# A nanobody against a Roseococcus HigA antidote protein

The target is the HigA-family addiction module antidote protein from Roseococcus.

Target sequence: MEPFLPRRPLRTPGEVLAHLFMAPLGLSGKRLAAELGVPRSRVTDILHGARGITARTAILLGQRFGNSPEFWLRLQMYHDLAVARRAMTPPPMPRPAPRPEIRLAAPPAG

Starting nanobody, numbered sequentially like the target: EVQLVESGGGLVQAGGSLRLSCVASGIIYDGFFMAWYRQPPGNERDWVATILDNRIMYADSVKGRFTVSRDNAKNTLYLQMNSLEPEDTATYYCWDYLLQIWGQGTLVTVSS

In silico complex, binder last:
């Protein structure tokens, strides 16, 4: 069975976790928290967008799902940038923002 | 500023093939979490396919006919569309999940 994604793109790291990692495995937030050894509220808050993914949580998620911690941190980093940009685009933009520092492609996640 | 630019759309007969490209400009990144969507005329945008790292997922309506690939050296995501049907007529968009941006779209028309 192919997973069915919503018509709109996923927007938060919690939505990615829920729809692309947990749902294909039938994995609940309660079960995931038990498997990670963290309180249920940490997982619930991440899923609802109330808590970000820290480096420690990224390591645990990478161990559980077989991907790199950097994958989860990239999701969180870009989400944080998107949120900050929305909050920082008030009516006037005195000058164009400088472009972010550009790096060559990162190594693949482990 | 980052832009996604789709190309490769056009008019094709049913049963034909097209390859769409989505080129990321403005920054270099690995494009590891991207998707194709399409909007048929007069309808809502629908999901087509997603690439997440090495995992590729397809909508049931295109599975077996469409193939996603990525060329990281060119910052380009591809959608190879085979066995095209009139129902595949749509404007095709790419989406980057990390940057939360859409491309401008490229129109695909499949005639009977």
């Amino acid at each position: 069975m192919e997973p069915f994604l919503p018509r709109r793109p996923l927007r938060t790291p919690g939505e990615v976790l829920a729809h692309l990692f947990m749902a294909p495995l039938g994995l609940s937030g309660k079960r995931l928290a038990a498997e990670l050894g963290v309180p249920r509220s940490r997982v619930t808050d991440i899923l609802h967008g109330a808590r970000g993914i820290t480096a420690r949580t990224a390591i645990l998620l990478g161990q559980r799902f077989g991907n790199s911690p950097e994958f989860w941190l990239r999701l969180q980093m870009y989400h944080d940038l998107a949120v900050a940009r929305r909050a920082m685009t008030p009516p006037p933009m005195p000058r164009p923002a400088p472009r972010p520092e550009i790096r060559l492609a990162a190594p693949p996640a482990g | 500023e980052v832009q996604l630019v789709e190309s490769g759309g056009g008019l094709v007969q049913a049963g034909g093939s097209l390859r769409l490209s989505c080129v990321a400009s403005g920054i270099i990144y690995d494009g590891f979490f991207m998707a194709w969507y399409r909007q048929p005329p007069g309808n809502e945008r629908d999901w087509v396919a997603t690439i997440l790292d090495n995992r590729i997922m397809y909508a049931d309506s295109v599975k077996g006919r469409f193939t996603v690939s990525r060329d990281n050296a060119k910052n380009t995501l591809y959608l190879q569309m085979n066995s095209l049907e009139p129902e595949d007529t749509a404007t095709y968009y790419c989406w980057d999940y990390l940057l939360q941006i859409w491309g401008q779209g490229t129109l695909v028309t499949v005639s009977s």

No binder here has been made or tested; all structures and binding effects are computed predictions.

## CDR1 and CDR2 against the target helices

Binder Phe32 rests against target Phe71 and Arg74, while binder Asp53 has no steady partner. Is p.Phe32Gly + p.Asp53Glu worth synthesizing for tighter binding?

Prediction: Probably not; binding looks unchanged, and the starting design remains our reference. The pose shifts, Gly32 makes no lasting contact, and Glu53 only grazes the target. The contacts do not explain why losing the ring costs so little.

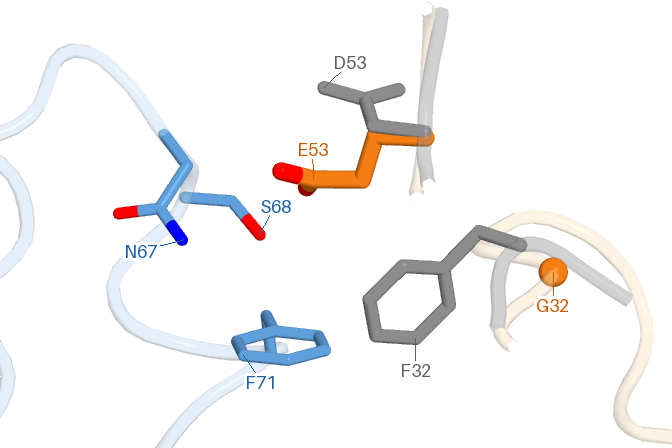
Substitutions p.Phe32Gly + p.Asp53Glu, old side chains gray and new orange, near target Asn67, Ser68 and Phe71 in blue, with the old binder laid onto the new pose. Here and below, any dashes link polar atoms that lie close in one sampled model; a bond that most other predictions lack is treated as absent in the text.

Binder Tyr29 has no stable contact, and Leu52 meets target Leu20, Phe21 and Phe71. After p.Tyr29Phe + p.Leu52Ile, does binding go down?

Prediction: No, it goes up, and this variant becomes the reference. Phe29 remains unengaged, Ile52 keeps target Phe71, and binder Asp30 gains a hydrogen bond to target Tyr78. Isoleucine's different branching may reseat the loops, but neither substitution is isolated.

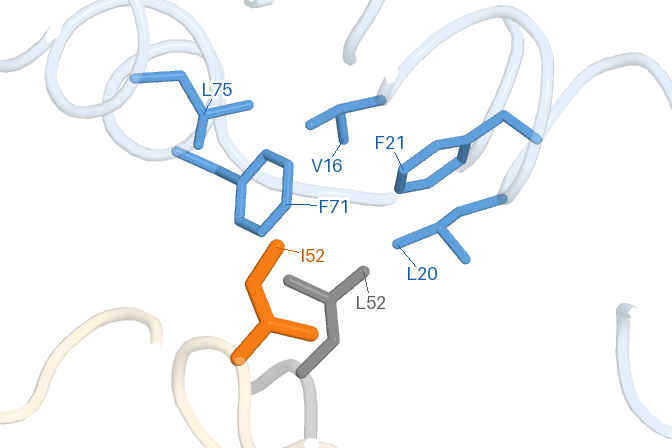
Substitution p.Leu52Ile among target Val16, Leu20, Phe21, Phe71 and Leu75.

Binder Phe32 lies against target Phe71, Arg74 and Leu75; Thr50 brushes target Leu5, and Arg55 target Pro3 and Leu20. Would p.Phe32Trp + p.Thr50Ile + p.Arg55Glu hurt binding?

Prediction: Yes, badly. Ile50 reaches target Leu20, but Trp32 and Glu55 find no steady partners, and binder Asp30 loses its salt bridge to target Arg74. The bulkier ring may contribute to the shifted pose.

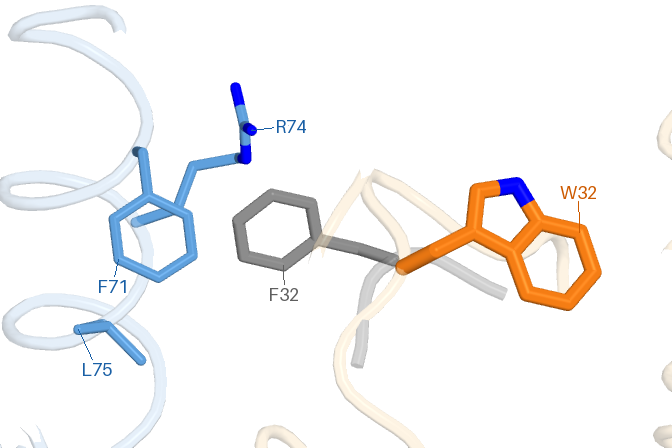
Substitution p.Phe32Trp beside target Phe71, Arg74 and Leu75.

Binder Asp53 now leans on target Phe71. Would binding be better or worse after p.Asp53Glu alone?

Prediction: Worse. Glu53 keeps that contact and hydrogen-bonds to target Ser68, but binder Asp30 loses target Tyr78 and Phe32 loses target Leu75. These losses perhaps outweigh new packing elsewhere.

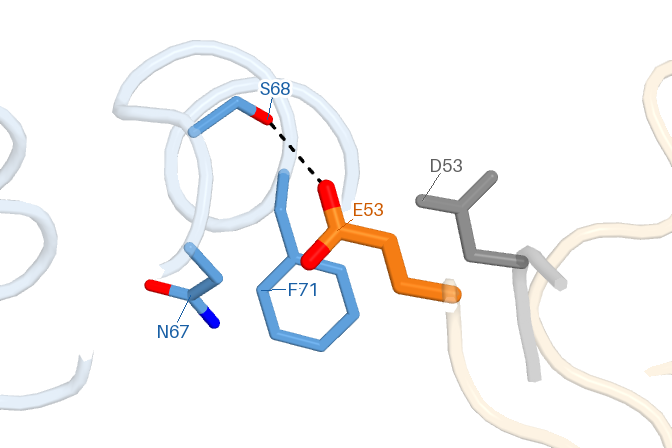
Substitution p.Asp53Glu near target Asn67, Ser68 and Phe71.

Return to binder Phe32, against target Phe71, Arg74 and Leu75. Is p.Phe32Tyr an improvement?

Prediction: No, a large regression. Tyr32 retains only target Arg74, the pose moves, and binder Glu44 loses its salt bridge to target Arg7. The added hydroxyl probably fits poorly in this largely nonpolar patch.

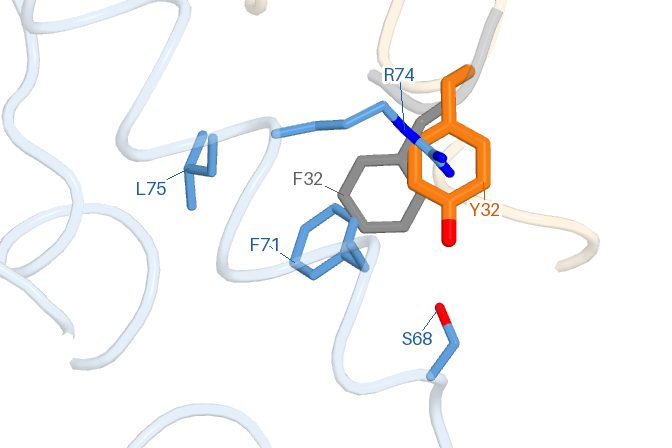
Substitution p.Phe32Tyr with target Ser68, Phe71, Arg74 and Leu75.

Beside that same ring, binder Asp30 pairs with target Arg74 and hydrogen-bonds to target Tyr78. Is p.Asp30Gln + p.Phe32Gln worth making?

Prediction: No, it probably binds far worse. Gln30 merely skims target Arg74, while Gln32 hydrogen-bonds to it. Neutral amides seem a poor exchange for a charge pair and aromatic packing together.

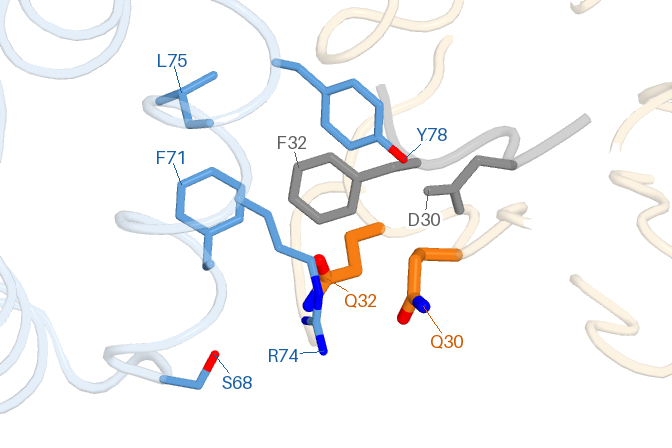
Substitutions p.Asp30Gln + p.Phe32Gln facing target Phe71, Arg74, Leu75 and Tyr78.

## The target's Leu20 patch and the binder's CDR3

Binder Phe33 contacts target Leu10, Val16 and Leu75; Met57 meets target Pro3 and Leu20; Tyr97 meets target Leu10, Arg11 and Leu75. Does binding fall after p.Phe33Met + p.Met57Trp + p.Tyr97Gln?

Prediction: No, it rises, giving a new reference. In a shifted pose, Met33 touches target Val16, and Gln97 hydrogen-bonds to the target's Arg11 backbone. Trp57 covers target Leu20 and Phe21 and hydrogen-bonds to the Leu20 backbone. An indole offers both a broad face and a donor, which may help, though the credit cannot be divided.

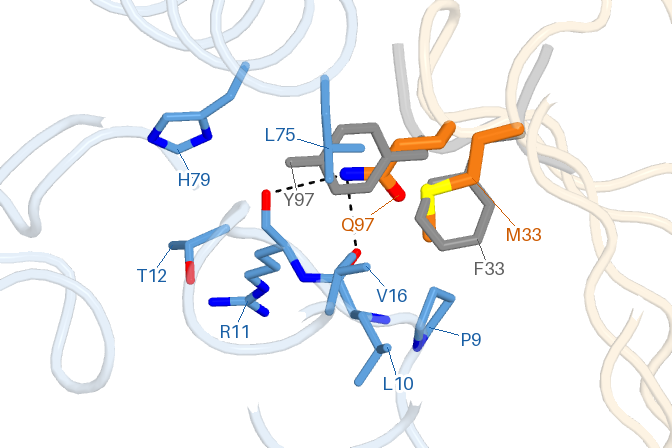
Substitutions p.Phe33Met + p.Tyr97Gln near target Leu10, Arg11, Val16 and Leu75.

Binder Gln97 holds the target's Arg11 backbone. Would p.Gln97Ile weaken binding?

Prediction: Yes, severely. No reliable pose emerges, so contacts cannot explain it. Isoleucine branches close to the backbone and has no polar side-chain group; either might matter.

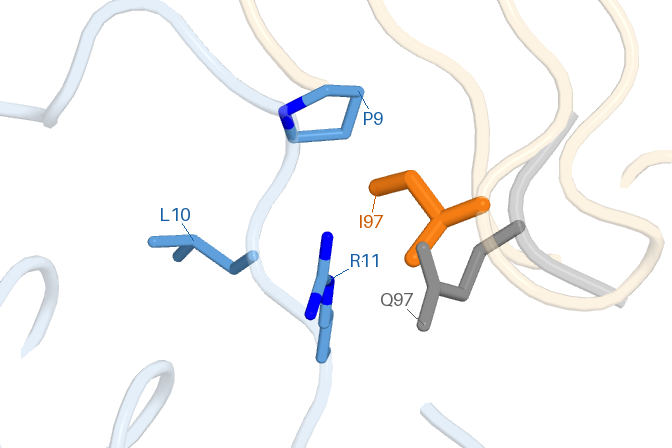
Substitution p.Gln97Ile, laid onto the earlier pose, by target Pro9, Leu10 and Arg11.

Binder Phe32 now spans target Phe71, Arg74, Leu75 and Tyr78; Asp53 touches target Phe71, and Trp57 target Leu20 and Phe21. Is binding better or worse with p.Phe32Val + p.Asp53Arg + p.Trp57Leu?

Prediction: Much worse. The binder docks differently, with Val32 disengaged and only glancing contacts from Arg53 and Leu57. Removing both aromatic side chains plausibly unseats it.

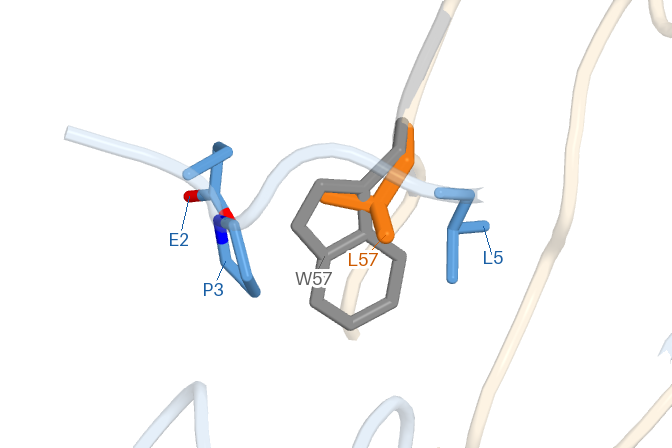
Substitution p.Trp57Leu near target Glu2, Pro3 and Leu5, with the old binder laid onto the new pose.

Binder Ile52 sits on target Val16 and Phe71, while Trp57 and Gln97 hold the target backbone at Leu20 and Arg11. Does p.Ile52Leu + p.Trp57Leu + p.Gln97Tyr improve binding?

Prediction: No, it is a major setback. The modelled placement is too uncertain to assign contacts or blame any single substitution.

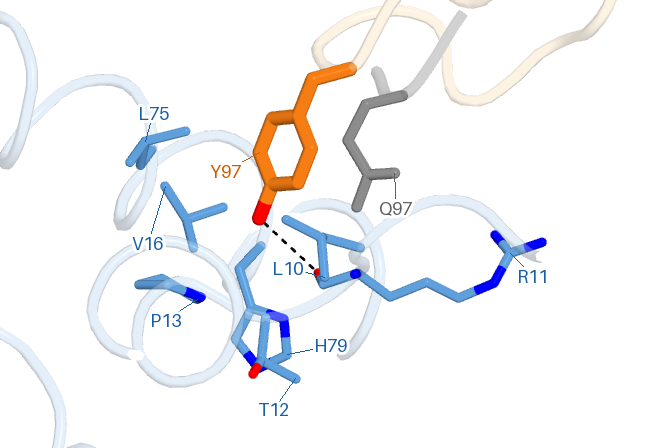
Substitution p.Gln97Tyr with target Leu10, Arg11, Leu75 and His79.

Binder Met33 touches target Val16, and Trp57 covers target Leu20 and Phe21. Does p.Met33His + p.Trp57Phe merit synthesis?

Prediction: No, it probably binds worse. In a different pose, His33 loses contact, and Phe57 meets target Leu20 and Pro24 without the hydrogen bond. The missing donor or histidine's polarity could be responsible.

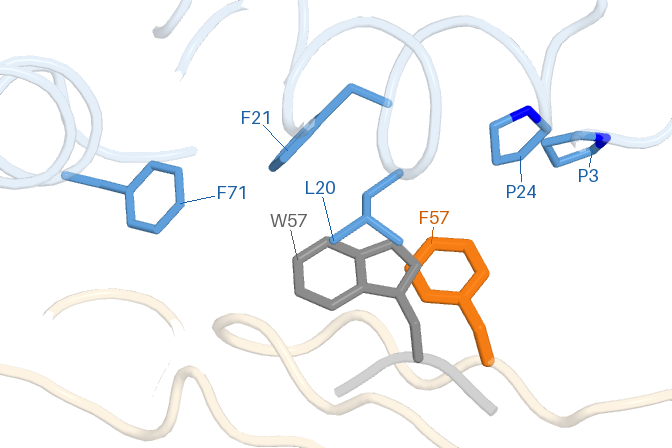
Substitution p.Trp57Phe beside target Leu20, Phe21 and Pro24.

## Around target Tyr78

Binder Leu98 rests on target Tyr78. Does binding drop after p.Leu98Lys?

Prediction: No, it improves, and Lys98 joins the reference. It keeps that contact as the pose shifts, bringing binder Gln97 against target Tyr78 and binder Tyr37 against target Arg8. Lysine may lay its hydrocarbon stem on the ring while leaving its charge in water.

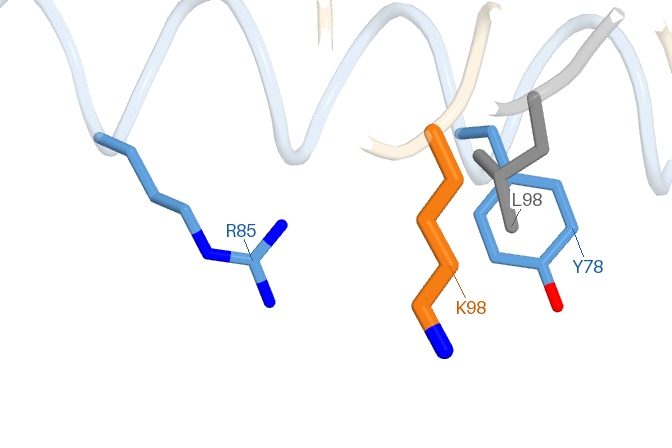
Substitution p.Leu98Lys with target Tyr78 and Arg85.

Binder Asp30 engages target Arg74 and Tyr78, Phe32 occupies the adjoining patch, and Asp53 touches target Phe71. Would p.Asp30Asn + p.Phe32Leu + p.Asp53Glu hurt?

Prediction: Yes, binding weakens. Asn30 only brushes target Tyr78, and Leu32 misses target Phe71. Glu53 takes over the salt bridge to target Arg74, apparently without repaying those losses.

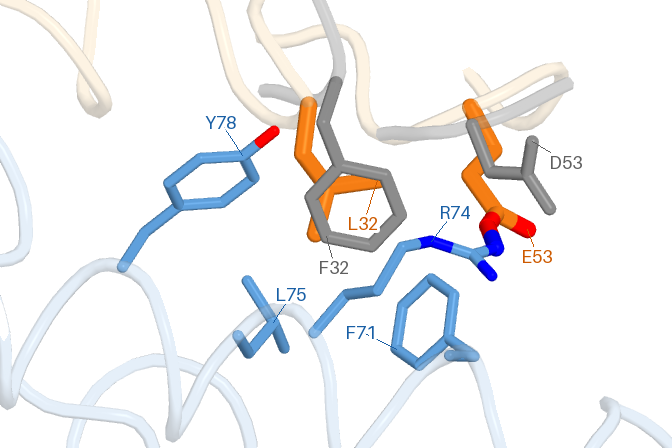
Substitutions p.Phe32Leu + p.Asp53Glu against target Phe71, Arg74, Leu75 and Tyr78.

## Between target Leu20 and Leu75

Binder Trp57 holds target Leu20 and Phe21; Gln97 touches target Tyr78 and now hydrogen-bonds to the target's Leu75 backbone. Would p.Trp57Leu + p.Gln97Tyr bind better or worse?

Prediction: Neither, so the reference stands. Leu57 keeps only its packing against target Leu20. Tyr97 preserves glutamine's interactions and adds packing against target Arg11, Thr12 and Leu75, so a gain may cancel a loss.

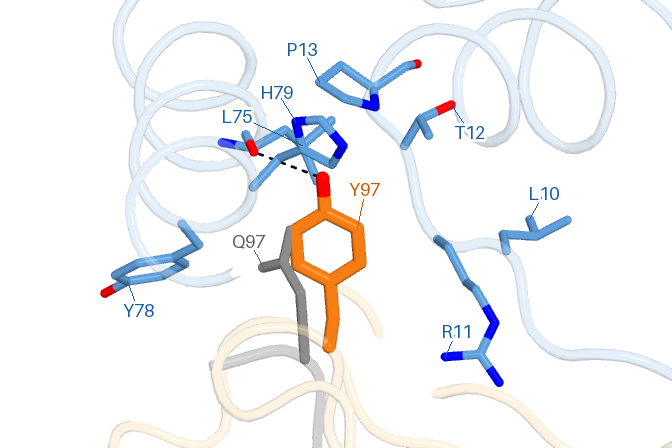
Substitution p.Gln97Tyr among target Arg11, Thr12, Leu75 and Tyr78.

Start again with binder Trp57 on target Leu20 and Phe21. Is p.Trp57Leu alone an improvement?

Prediction: No, a steep decline. Leu57 touches target Leu20 but gives up target Phe21 and the backbone hydrogen bond, the likely cost. This suggests that Tyr97 compensates in the previous variant.

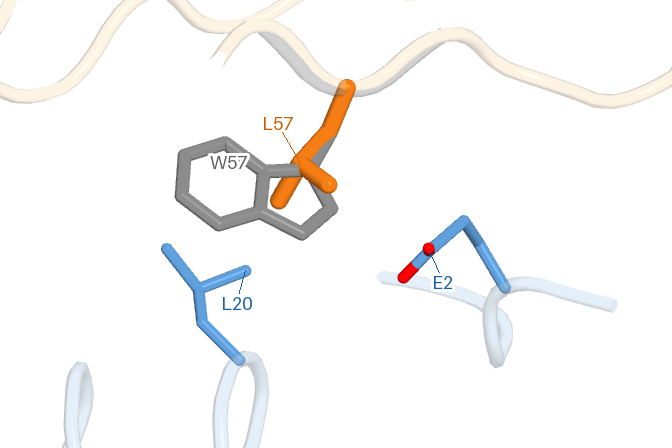
Substitution p.Trp57Leu near target Glu2 and Leu20, with the old binder laid onto the new pose.

Binder Phe32 contacts target Phe71, Arg74, Leu75 and Tyr78, with Trp57 on the target's Leu20 patch. Is p.Phe32Leu + p.Trp57Met worth synthesizing?

Prediction: No, it probably binds much worse. Leu32 keeps the same partners, whereas Met57 retains only packing on target Leu20. Losing the indole is a plausible cause, though Leu32 may contribute.

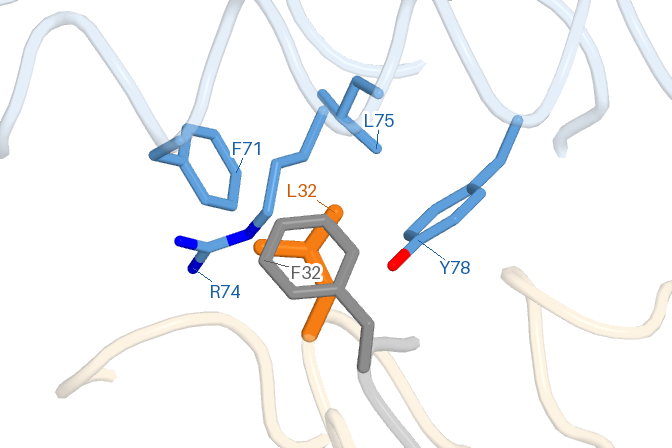
Substitution p.Phe32Leu facing target Phe71, Arg74, Leu75 and Tyr78.

Binder Met33 meets target Val16, and Gln97 engages target Leu75 and Tyr78. Does binding go down after p.Met33Phe + p.Gln97Tyr?

Prediction: No, it stays about level, and the reference is kept. Phe33 adds target Leu75, and Tyr97 adds target Arg11 while keeping the backbone hydrogen bond. Why the extra packing brings no clear gain is unexplained.

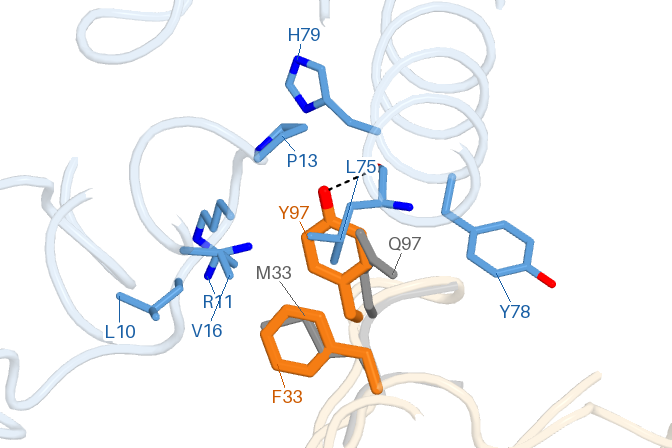
Substitutions p.Met33Phe + p.Gln97Tyr near target Arg11, Val16, Leu75 and Tyr78.

## The whole interface

The best design carries p.Tyr29Phe + p.Phe33Met + p.Leu52Ile + p.Met57Trp + p.Tyr97Gln + p.Leu98Lys. It is predicted to bind far better than the start, with a confidently modelled interface.

Final sequence: EVQLVESGGGLVQAGGSLRLSCVASGIIFDGFMMAWYRQPPGNERDWVATIIDNRIWYADSVKGRFTVSRDNAKNTLYLQMNSLEPEDTATYYCWDQKLQIWGQGTLVTVSS

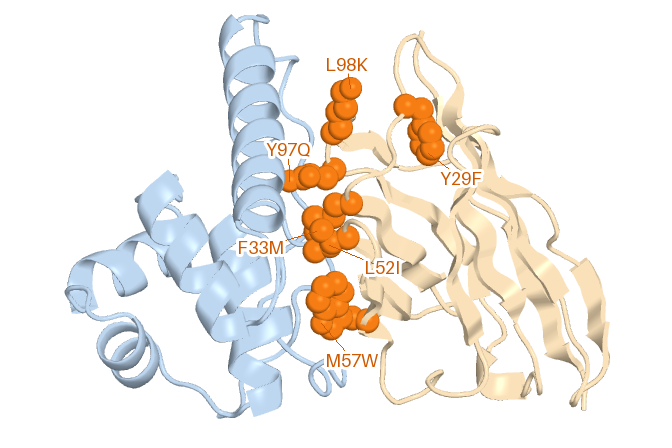
The final complex, target pale blue and binder pale orange, with side chains that differ from the start as orange spheres.

What does this target want? The predictions favor tryptophan at binder position 57, combining a backbone hydrogen bond with coverage of target Leu20 and Phe21. Along the target helix from Phe71 to Tyr78, they favor binder Phe32 for packing, Asp30 for its negative charge, the short Asp53, and Lys98. Nonpolar binder residues Met33 and Ile52 cover target Val16, while position 97 accepts glutamine or tyrosine, both able to hydrogen-bond to the target backbone. Framework residues Tyr37, Glu44, Trp47, Trp95 and Trp102 hold the target's Leu5 to Pro9 loop, though no variant alters them.

The predictions disfavor Tyr32, Glu53, Ile97 and Leu57 as lone binder substitutions. Every variant replacing Phe32 fares worse except the early glycine combination, a reminder to judge each substitution together with its neighbors and the resulting pose.